# Designing an antibody Fv against a bacterial DUF3303 domain-containing protein

Target sequence: MASYQLRWKTEPGLRGLSCSGFEAVEIPQAGPANEGRVVVEFASEVERDAVLRQLEEAFGAQRFSNNAAAFETVKAYVVEWAAKRSG

Starting Fv, each chain numbered sequentially: VH: QVQLQQSAAELARPGASVKMSCKASGYTFTLSFMHWVKQRPGQGLEWIGYILPAVNVIEYNQNFKDKTTLTADKSSSTAYMQLNSLTSEDSAVYYCAREPIFDYDEYWGQGTLVTVSA VL: DIVLTQSPASLAVSLGQRATISCRASESLRYRRYNKLNWFQQTPGQPPKLLIYGASNLASGVPARFSGSGSGTDFSLNIHPMEEDDTAMYFCQQSYILPYTFGGGTKLEIK

Backbone model:
């Protein structure tokens, strides 16, 4: 298990906000107001990269009305994913 | 097994309100988007909105924003939809539906029939 | 709102033959390599059932005689071979941009 800070941005679209630019960095960093952040552990780089792709697929749609909704939703998703990953 | 059990059919008069329920089991209720969809007889499907219970994020189709209220009770794994100021245009079957993010198991409730008549 | 136009509105197909239903979106549904277009089957008296997600991926428990194709704005659902249980309404649905929208439906029946 290695600890990463997941980061992503909100992107304004015609009818709402989407999330993009999902990445994982090993050293937590401050970032701009339009950027979401959550600390998570991955068992491998393969697992990390697979989760980044799932987030991109799930949250690239224009489905949020504001930054707070986008940040809290993706954060909740990642936290629940981490809690369920045993087995 | 994913199950969405919706509340019984409603018979209501114009101007009234109804509140229907969708009880979930077999998945993590708080983390999945719960959608609501309207289907009038002989007509297509119309998306009403969704709720994500974990963080109480709610999005409405603007056509339904003043008509509907979406809520959820995390302790009972139950989503609710209230329809206000009923008219005959609100007579329809209303479905709740789980959005599959982690798995591929999309699931819909059996529907709640709302009939509005004088 | 993204308008989804299905054609034909009604289709009769002989047992064992191929049924093809198309869905055209008023705007691209493509996000990177993903196409946010789903197909649903609805038999009378039942809720919709997911058949295809992401334009071409079979949902759990759906027979391989169902397939989806297309990208961007033009999508197709194929059923081959046609079986009696396939008599139903079929809807495409976009999950890319709020509000989510459905096609008008295609009634498929045995010729």
């Amino acid at each position: 298990m290695a600890s990463y800070q997941l980061r992503w941005k909100t992107e304004p679209g015609l009818r709402g906000l989407s999330c993009s630019g999902f990445e994982a960095v090993e050293i937590p960093q401050a970032g701009p107001a339009n950027e979401g952040r959550v600390v998570v552990e991955f068992a491998s780089e393969v697992e990390r990269d697979a989760v980044l792709r799932q987030l991109e697929e799930a949250f690239g749609a224009q489905r949020f009305s504001n930054n707070a909704a986008a940040f809290e939703t993706v954060k909740a998703y990642v936290v629940e994913w981490a809690a369920k990953r045993s087995g | 097994q994913v199950q969405l059990q919706q509340s019984a059919a409603e018979l209501a008069r114009p101007g009234a309100s109804v509140k229907m329920s969708c009880k979930a089991s077999g998945y993590t209720f708080t983390l999945s988007f719960m959608h609501w969809v309207k289907q009038r007889p002989g007509q297509g499907l119309e998306w009403i909105g969704y709720i994500l219970p974990a963080v109480n994020v709610i999005e409405y189709n603007q056509n339904f924003k003043d008509k509907t209220t979406l809520t959820a009770d995390k302790s009972s794994s139950t989503a609710y939809m209230q329809l206000n100021s009923l008219t005959s245009e609100d007579s329809a079957v209303y479905y709740c539906a789980r959005e599959p993010i982690f798995d591929y198991d999309e699931y819909w409730g059996q529907g709640t029939l709302v009939t509005v008549s004088a | 709102d993204i308008v989804l136009t299905q054609s034909p509105a009604s289709l009769a197909v002989s047992l064992g033959q191929r049924a093809t239903i198309s869905c055209r979106a008023s705007e691209s549904l493509r996000y990177r390599r993903y196409n946010k277009l789903n197909w649903f089957q609805q038999t009378p008296g039942q809720p919709p059932k997911l058949l295809i997600y992401g334009a071409s991926n079979l949902a759990s428990g759906v027979p391989a005689r169902f397939s989806g194709s297309g990208s961007g704005t033009d999508f197709s659902l194929n059923i081959h071979p046609m079986e009696e249980d396939d008599t139903a309404m079929y809807f495409c649905q976009q999950s890319y941009i709020l509000p989510y929208t459905f096609g008008g439906g295609t009634k498929l029946e045995i010729k």

All structures and binding effects described here are computed predictions, not experimental findings.

## Light-chain S95D and Y96H

The first candidate changed light-chain S to D at position 95 and Y to H at position 96. S95 had grazed target A61, while Y96 packed against A61 and shared a backbone hydrogen bond with Q62.

It was predicted to stick far worse than the starting Fv, which remained the working design. No reliable pose emerged. A charge beside nonpolar A61 or the smaller ring may have unsettled this loop.

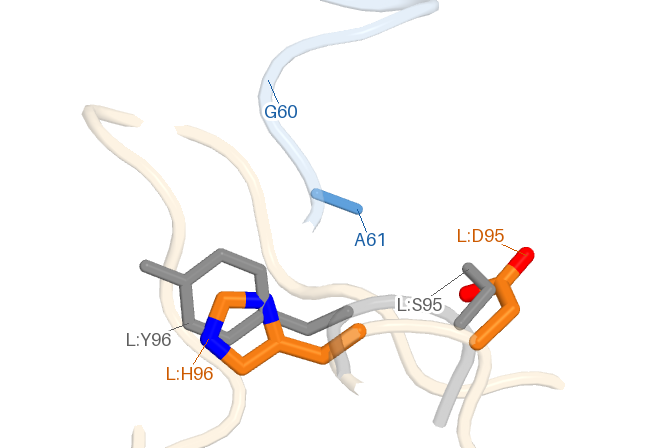
Light-chain S95D and Y96H near target G60 and A61, with old side chains gray, new ones orange and target residues blue. Only one of the repeated predictions is pictured each time, with dashes for its possible hydrogen bonds; a bond that most other predictions lack is treated as absent in the text.

## Heavy-chain L31F and L52F, light-chain Y31M and I97T

The heavy-chain changes were L to F at positions 31 and 52, which had touched target A76 and E80, and T73, respectively. The light-chain changes were Y to M at position 31, which had touched target E56 and G60, and I to T at position 97, which had touched R15 and Q62.

Together they likely made a tighter binder, which became the working design. Heavy-chain F31 kept the same partners, and F52 spread across target T73, A76 and Y77. Light-chain M31 lay against target E57, G60 and A61, T97 added a hydrogen bond to Q62, and Y96 lost its A61 packing. Fuller helix coverage and the new bond plausibly helped, though no change was isolated.

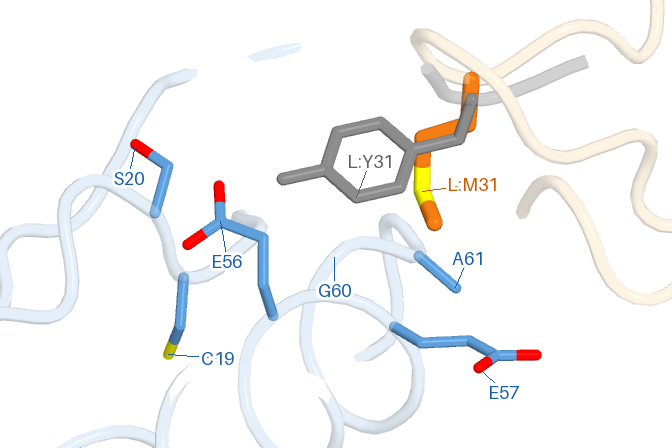
Light-chain Y31M with target E56, E57, G60 and A61.

## Heavy-chain F102P, light-chain K36Y

Heavy-chain F to P at position 102 replaced a ring touching target Q54, Y77 and W81, at a residue whose backbone hydrogen-bonded to Y77. Light-chain K to Y at position 36 replaced a hydrogen-bond donor to the target's E57 backbone.

The candidate was modelled as engaging far less tightly than the working design and was dropped. It had no dependable pose. Bulky tyrosine may have failed to replace lysine's bond, but the proline's share was unresolved.

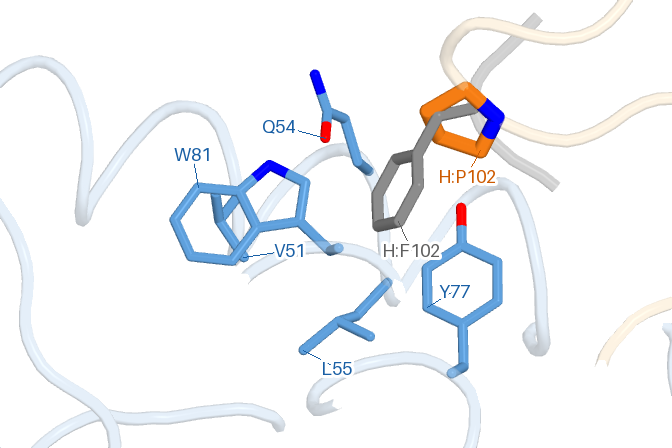
Heavy-chain F102P with target Q54, Y77 and W81.

## Heavy-chain F33D and I101Q

This candidate changed heavy-chain F to D at position 33 and I to Q at position 101. F33 had rested on target F59, R63 and T73, and I101 on Y77.

Predicted to stick far worse than the working design, it was discarded. Its placement was uncertain, probably because polar side chains suited the target's aromatic patch poorly.

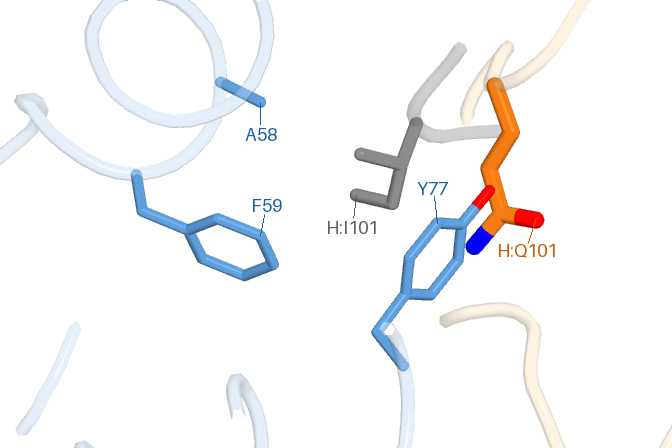
Heavy-chain I101Q, overlaid on the earlier pose, with target A58, F59 and Y77.

## Heavy-chain F52L and Y104L, light-chain L98F

The changes were heavy-chain F to L at position 52 and Y to L at position 104, plus light-chain L to F at position 98. F52 had covered target T73, A76 and Y77, and Y104 had hydrogen-bonded to E57. L98 had packed on target R63 and bonded backbone to backbone with Q62.

These likely made a far looser binder, so the working design stayed. No convincing pose formed. L52 had been tolerated in the starting Fv, which cast some suspicion on the other changes, such as possible crowding by F98.

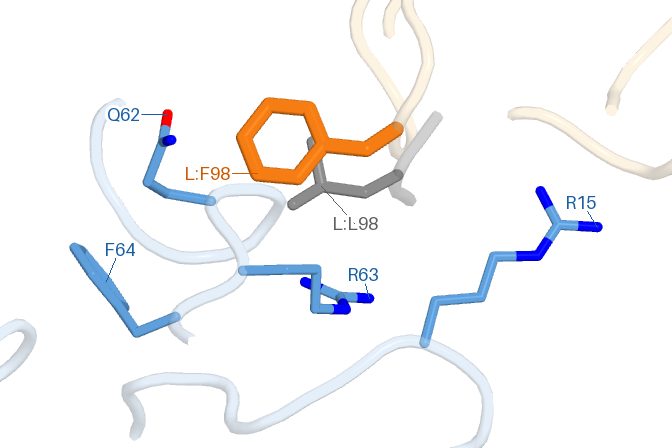
Light-chain L98F with target R15, Q62, R63 and F64.

## Heavy-chain Y104F, light-chain Y96F and L98E

Here heavy-chain Y to F at position 104 removed the hydroxyl bonded to target E57. Light-chain Y to F at position 96 and L to E at position 98 altered two residues whose backbones bonded to target Q62, with L98 also packing on R63.

The candidate was predicted to engage far less tightly than the working design and was set aside. No trustworthy pose resulted. Glutamate may have replaced leucine's packing poorly, even beside positive R63.

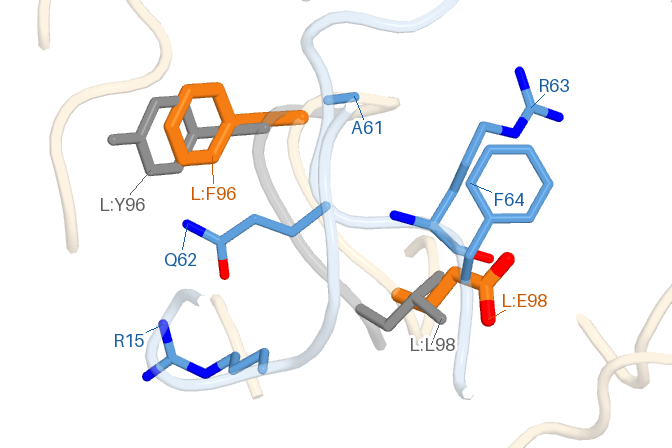
Light-chain L98E and Y96F with target A61, Q62, R63 and F64.

## Heavy-chain F52Y and Y104R

Heavy-chain F to Y at position 52 added a hydroxyl to the ring lying on target T73, A76 and Y77. Heavy-chain Y to R at position 104 replaced a partner of target E57.

In the prediction, this candidate stuck far worse than the working design, which was retained. Its pose was unresolved. The added hydroxyl may have lacked room against the helix.

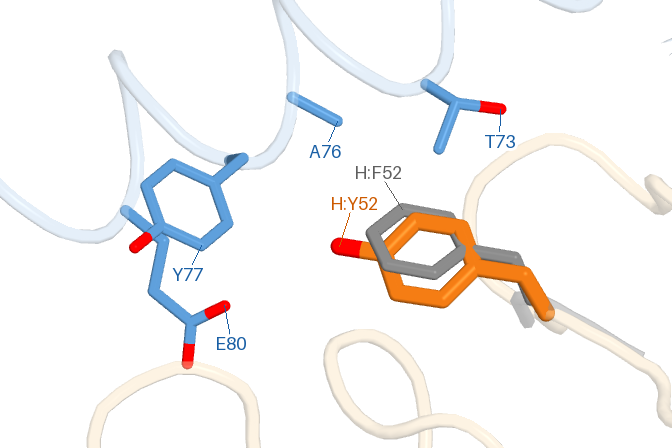
Heavy-chain F52Y with target T73, A76, Y77 and E80.

## Heavy-chain F102P, D103G and Y104R

Three neighboring heavy-chain residues changed: F to P at position 102, D to G at position 103 and Y to R at position 104. F102 had touched target Q54, Y77 and W81, D103 had no stable partner, and Y104 had bonded to E57.

The trio likely made a tighter binder and entered the working design. P102 only brushed target E57 and Y77, and neither G103 nor R104 made lasting contact, so contacts did not explain the gain. A reshaped, more positive loop may have suited the acidic surface nearby. The result also suggested that light-chain K36Y and heavy-chain F52Y had caused the earlier losses, unless P102 and R104 needed their new neighbors.

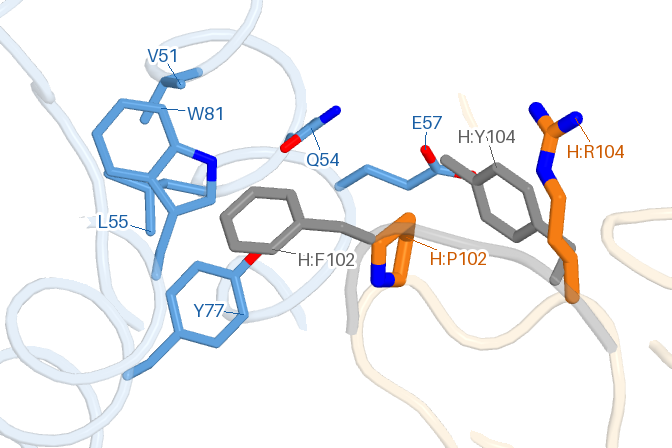
Heavy-chain F102P and Y104R with target Q54, E57, Y77 and W81.

## Heavy-chain F31D, light-chain Y100F

Heavy-chain F to D at position 31 replaced a ring resting on target E80. Light-chain Y to F at position 100 altered a residue that only skimmed target R63.

The candidate was computed to engage more tightly than the working design and succeeded it. D31 touched target Y77 and E80 and formed a salt bridge with K84, while F100 packed on R63. Heavy-chain I101 gained packing on target A58 and a backbone hydrogen bond to Y77. Both charge pairing and closer packing could have contributed.

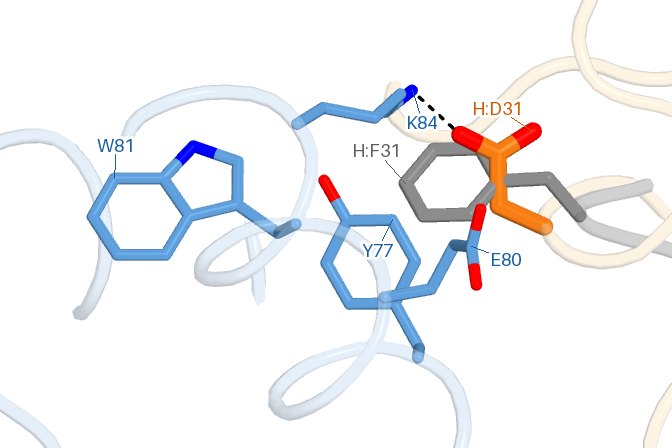
Heavy-chain F31D with target Y77, E80, W81 and K84.

## Heavy-chain T28D, V55T and I101L, light-chain S95N

The heavy-chain changes were T to D at position 28, V to T at position 55 and I to L at position 101. T28 had touched target E80 and K84, V55 had touched E72, and I101 had touched A58, F59 and Y77. Light-chain S to N at position 95 altered a residue grazing target A61.

The candidate was predicted to stick worse than the working design and was dropped. D28 formed a salt bridge with target K84 but sat near like-charged E80, T55 hydrogen-bonded to T73, and N95 still grazed A61. L101 kept only its Y77 packing, and light-chain M31 lost A61. Repulsion and lost packing apparently outweighed the new bonds.

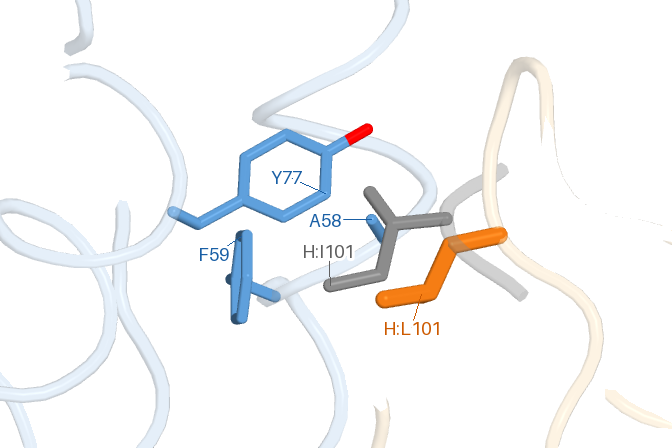
Heavy-chain I101L with target A58, F59 and Y77.

## Heavy-chain F33L and I101L

This candidate changed heavy-chain F to L at position 33 and I to L at position 101. F33 had covered target F59, R63 and T73, and I101 had covered A58, F59 and Y77.

The pair likely made a far looser binder, leaving the working design in place. The pose shifted, L33 had no stable contact, and L101 touched only target Y77. Being hydrophobic seemed insufficient here without the right shape.

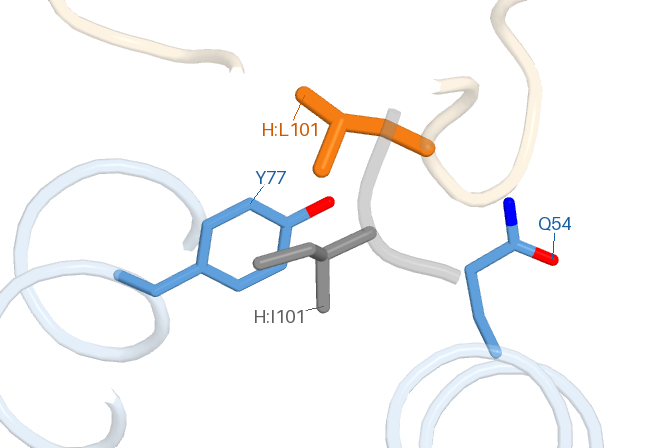
Heavy-chain I101L with target Q54 and Y77, the old binder overlaid on the new pose.

## Heavy-chain T30H, F33D and F52Q, light-chain M31L

The heavy-chain changes were T to H at position 30, F to D at position 33 and F to Q at position 52. T30 had brushed target E80, both rings had touched T73, and F33 also F59 and R63. Light-chain M to L at position 31 altered a contact with target E57, G60 and A61.

Modelled as engaging far less tightly than the working design, the candidate was discarded. It found no reliable pose, plausibly because both rings at T73 had become polar side chains.

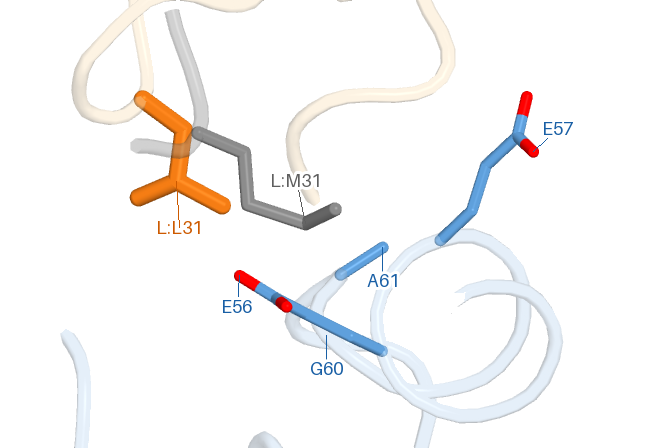
Light-chain M31L, overlaid on the earlier pose, with target E57, G60 and A61.

## Heavy-chain T28D and I101F, light-chain M31Y and T97I

Heavy-chain T to D at position 28 and I to F at position 101 altered contacts with target E80 and K84, and with A58, F59 and Y77, respectively. Light-chain M to Y at position 31 and T to I at position 97 restored starting residues where M31 had touched target E57, G60 and A61 and T97 had bonded to Q62.

The candidate was expected to stick worse than the working design and was not kept. D28 neared target E80 without a salt bridge to K84. F101 reached target Q54 and E57 but lost F59 and the bond to Y77. Y31 returned to target E56 and G60, I97 packed on R15 and Q62 without hydrogen bonding, and light-chain Y96 regained A61. Lost bonds and repulsion probably outweighed the added packing.

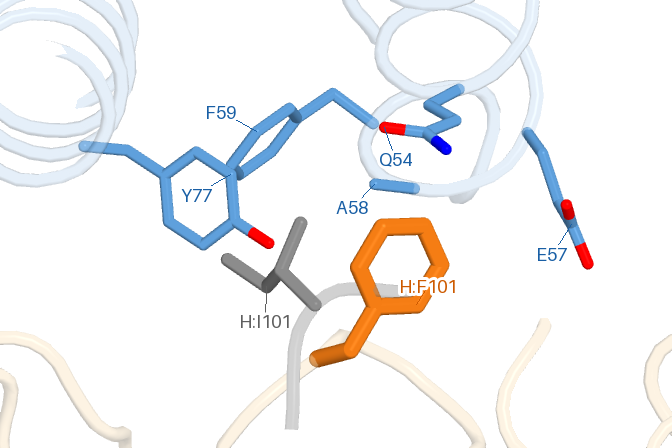
Heavy-chain I101F with target Q54, E57, A58, F59 and Y77.

## Heavy-chain F52A and I101F, light-chain M31Y and F100L

The changes were heavy-chain F to A at position 52 and I to F at position 101, with light-chain M to Y at position 31 and F to L at position 100. F52 had touched target T73, and I101 had touched A58, F59 and Y77. M31 had lain on target E57, G60 and A61, and F100 on R63.

These likely made a far looser binder, and the working design stood. A52 and L100 made no lasting contact, while F101 kept only target Y77 and Y31 only G60. The smaller side chains probably left gaps that new contacts elsewhere, with target E56 and K84, could not offset.

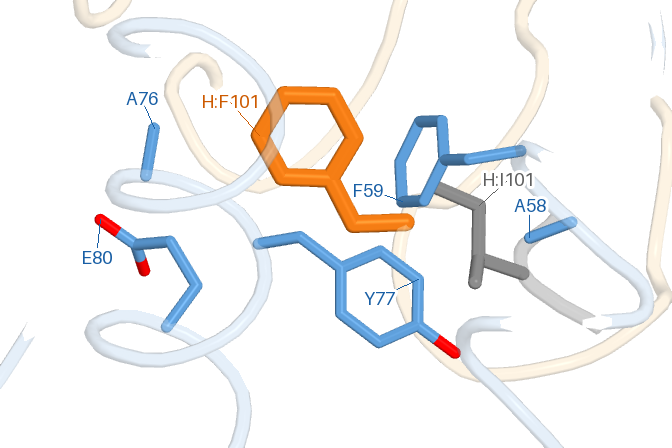
Heavy-chain I101F with target A58, F59, A76 and Y77.

## Heavy-chain T28D and F52L, light-chain T97K

Heavy-chain T to D at position 28 and F to L at position 52 altered contacts with target E80 and K84, and with T73, respectively. Light-chain T to K at position 97 replaced a hydrogen-bond partner of target Q62.

The candidate was predicted to engage far less tightly than the working design and was dropped. No credible pose emerged. Like charges may have met twice, with D28 near target E80 and K97 near R15.

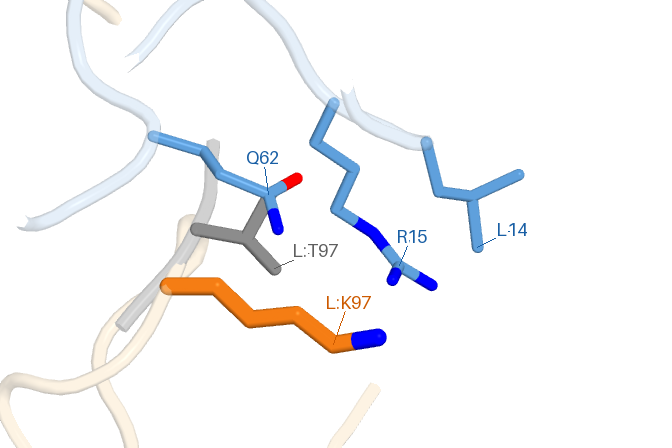
Light-chain T97K with target L14, R15 and Q62.

## The resulting design

The best design overall was the working design that gained heavy-chain D31 and light-chain F100: VH: QVQLQQSAAELARPGASVKMSCKASGYTFTDSFMHWVKQRPGQGLEWIGYIFPAVNVIEYNQNFKDKTTLTADKSSSTAYMQLNSLTSEDSAVYYCAREPIPGRDEYWGQGTLVTVSA VL: DIVLTQSPASLAVSLGQRATISCRASESLRMRRYNKLNWFQQTPGQPPKLLIYGASNLASGVPARFSGSGSGTDFSLNIHPMEEDDTAMYFCQQSYTLPFTFGGGTKLEIK

It also carried heavy-chain F52, P102, G103 and R104 and light-chain M31 and T97. It was predicted to bind far better than the starting Fv, with a confidently modelled interface in which P102 packed on target Q54 and R104 formed a salt bridge with E57.

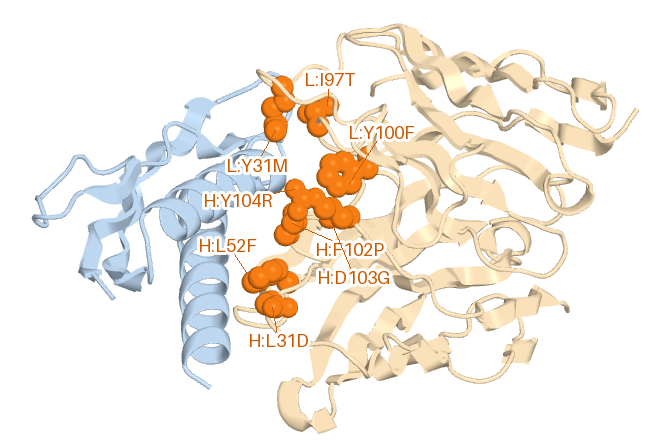
The final complex, with target pale blue, binder pale orange and side chains differing from the start as orange spheres.

## What the target wants from a binder

The predictions favored well-fitted hydrophobic side chains on target A58, F59, T73 and Y77: phenylalanine at heavy-chain 33 and 52 and isoleucine at 101. Along the target's G60 to S65 loop, they favored light-chain M31, L98 and F100 for packing and T97 for a hydrogen bond to Q62. Light-chain Y96 and L98 and heavy-chain Y50 and E59 bonded to that loop's backbone, and light-chain K36 to that of target E57.

Complementary charges completed the interface. Heavy-chain D31, E99 and R104 paired with target K84, R63 and E57, and light-chain E27 and R33 with target R15 and E56.

The predictions disfavored polar or smaller replacements for the heavy-chain 33 and 52 rings, other shapes at heavy-chain 101, aspartate at heavy-chain 28, and charges at light-chain 95, 97 or 98. Every candidate combined changes, so these preferences remained inferences.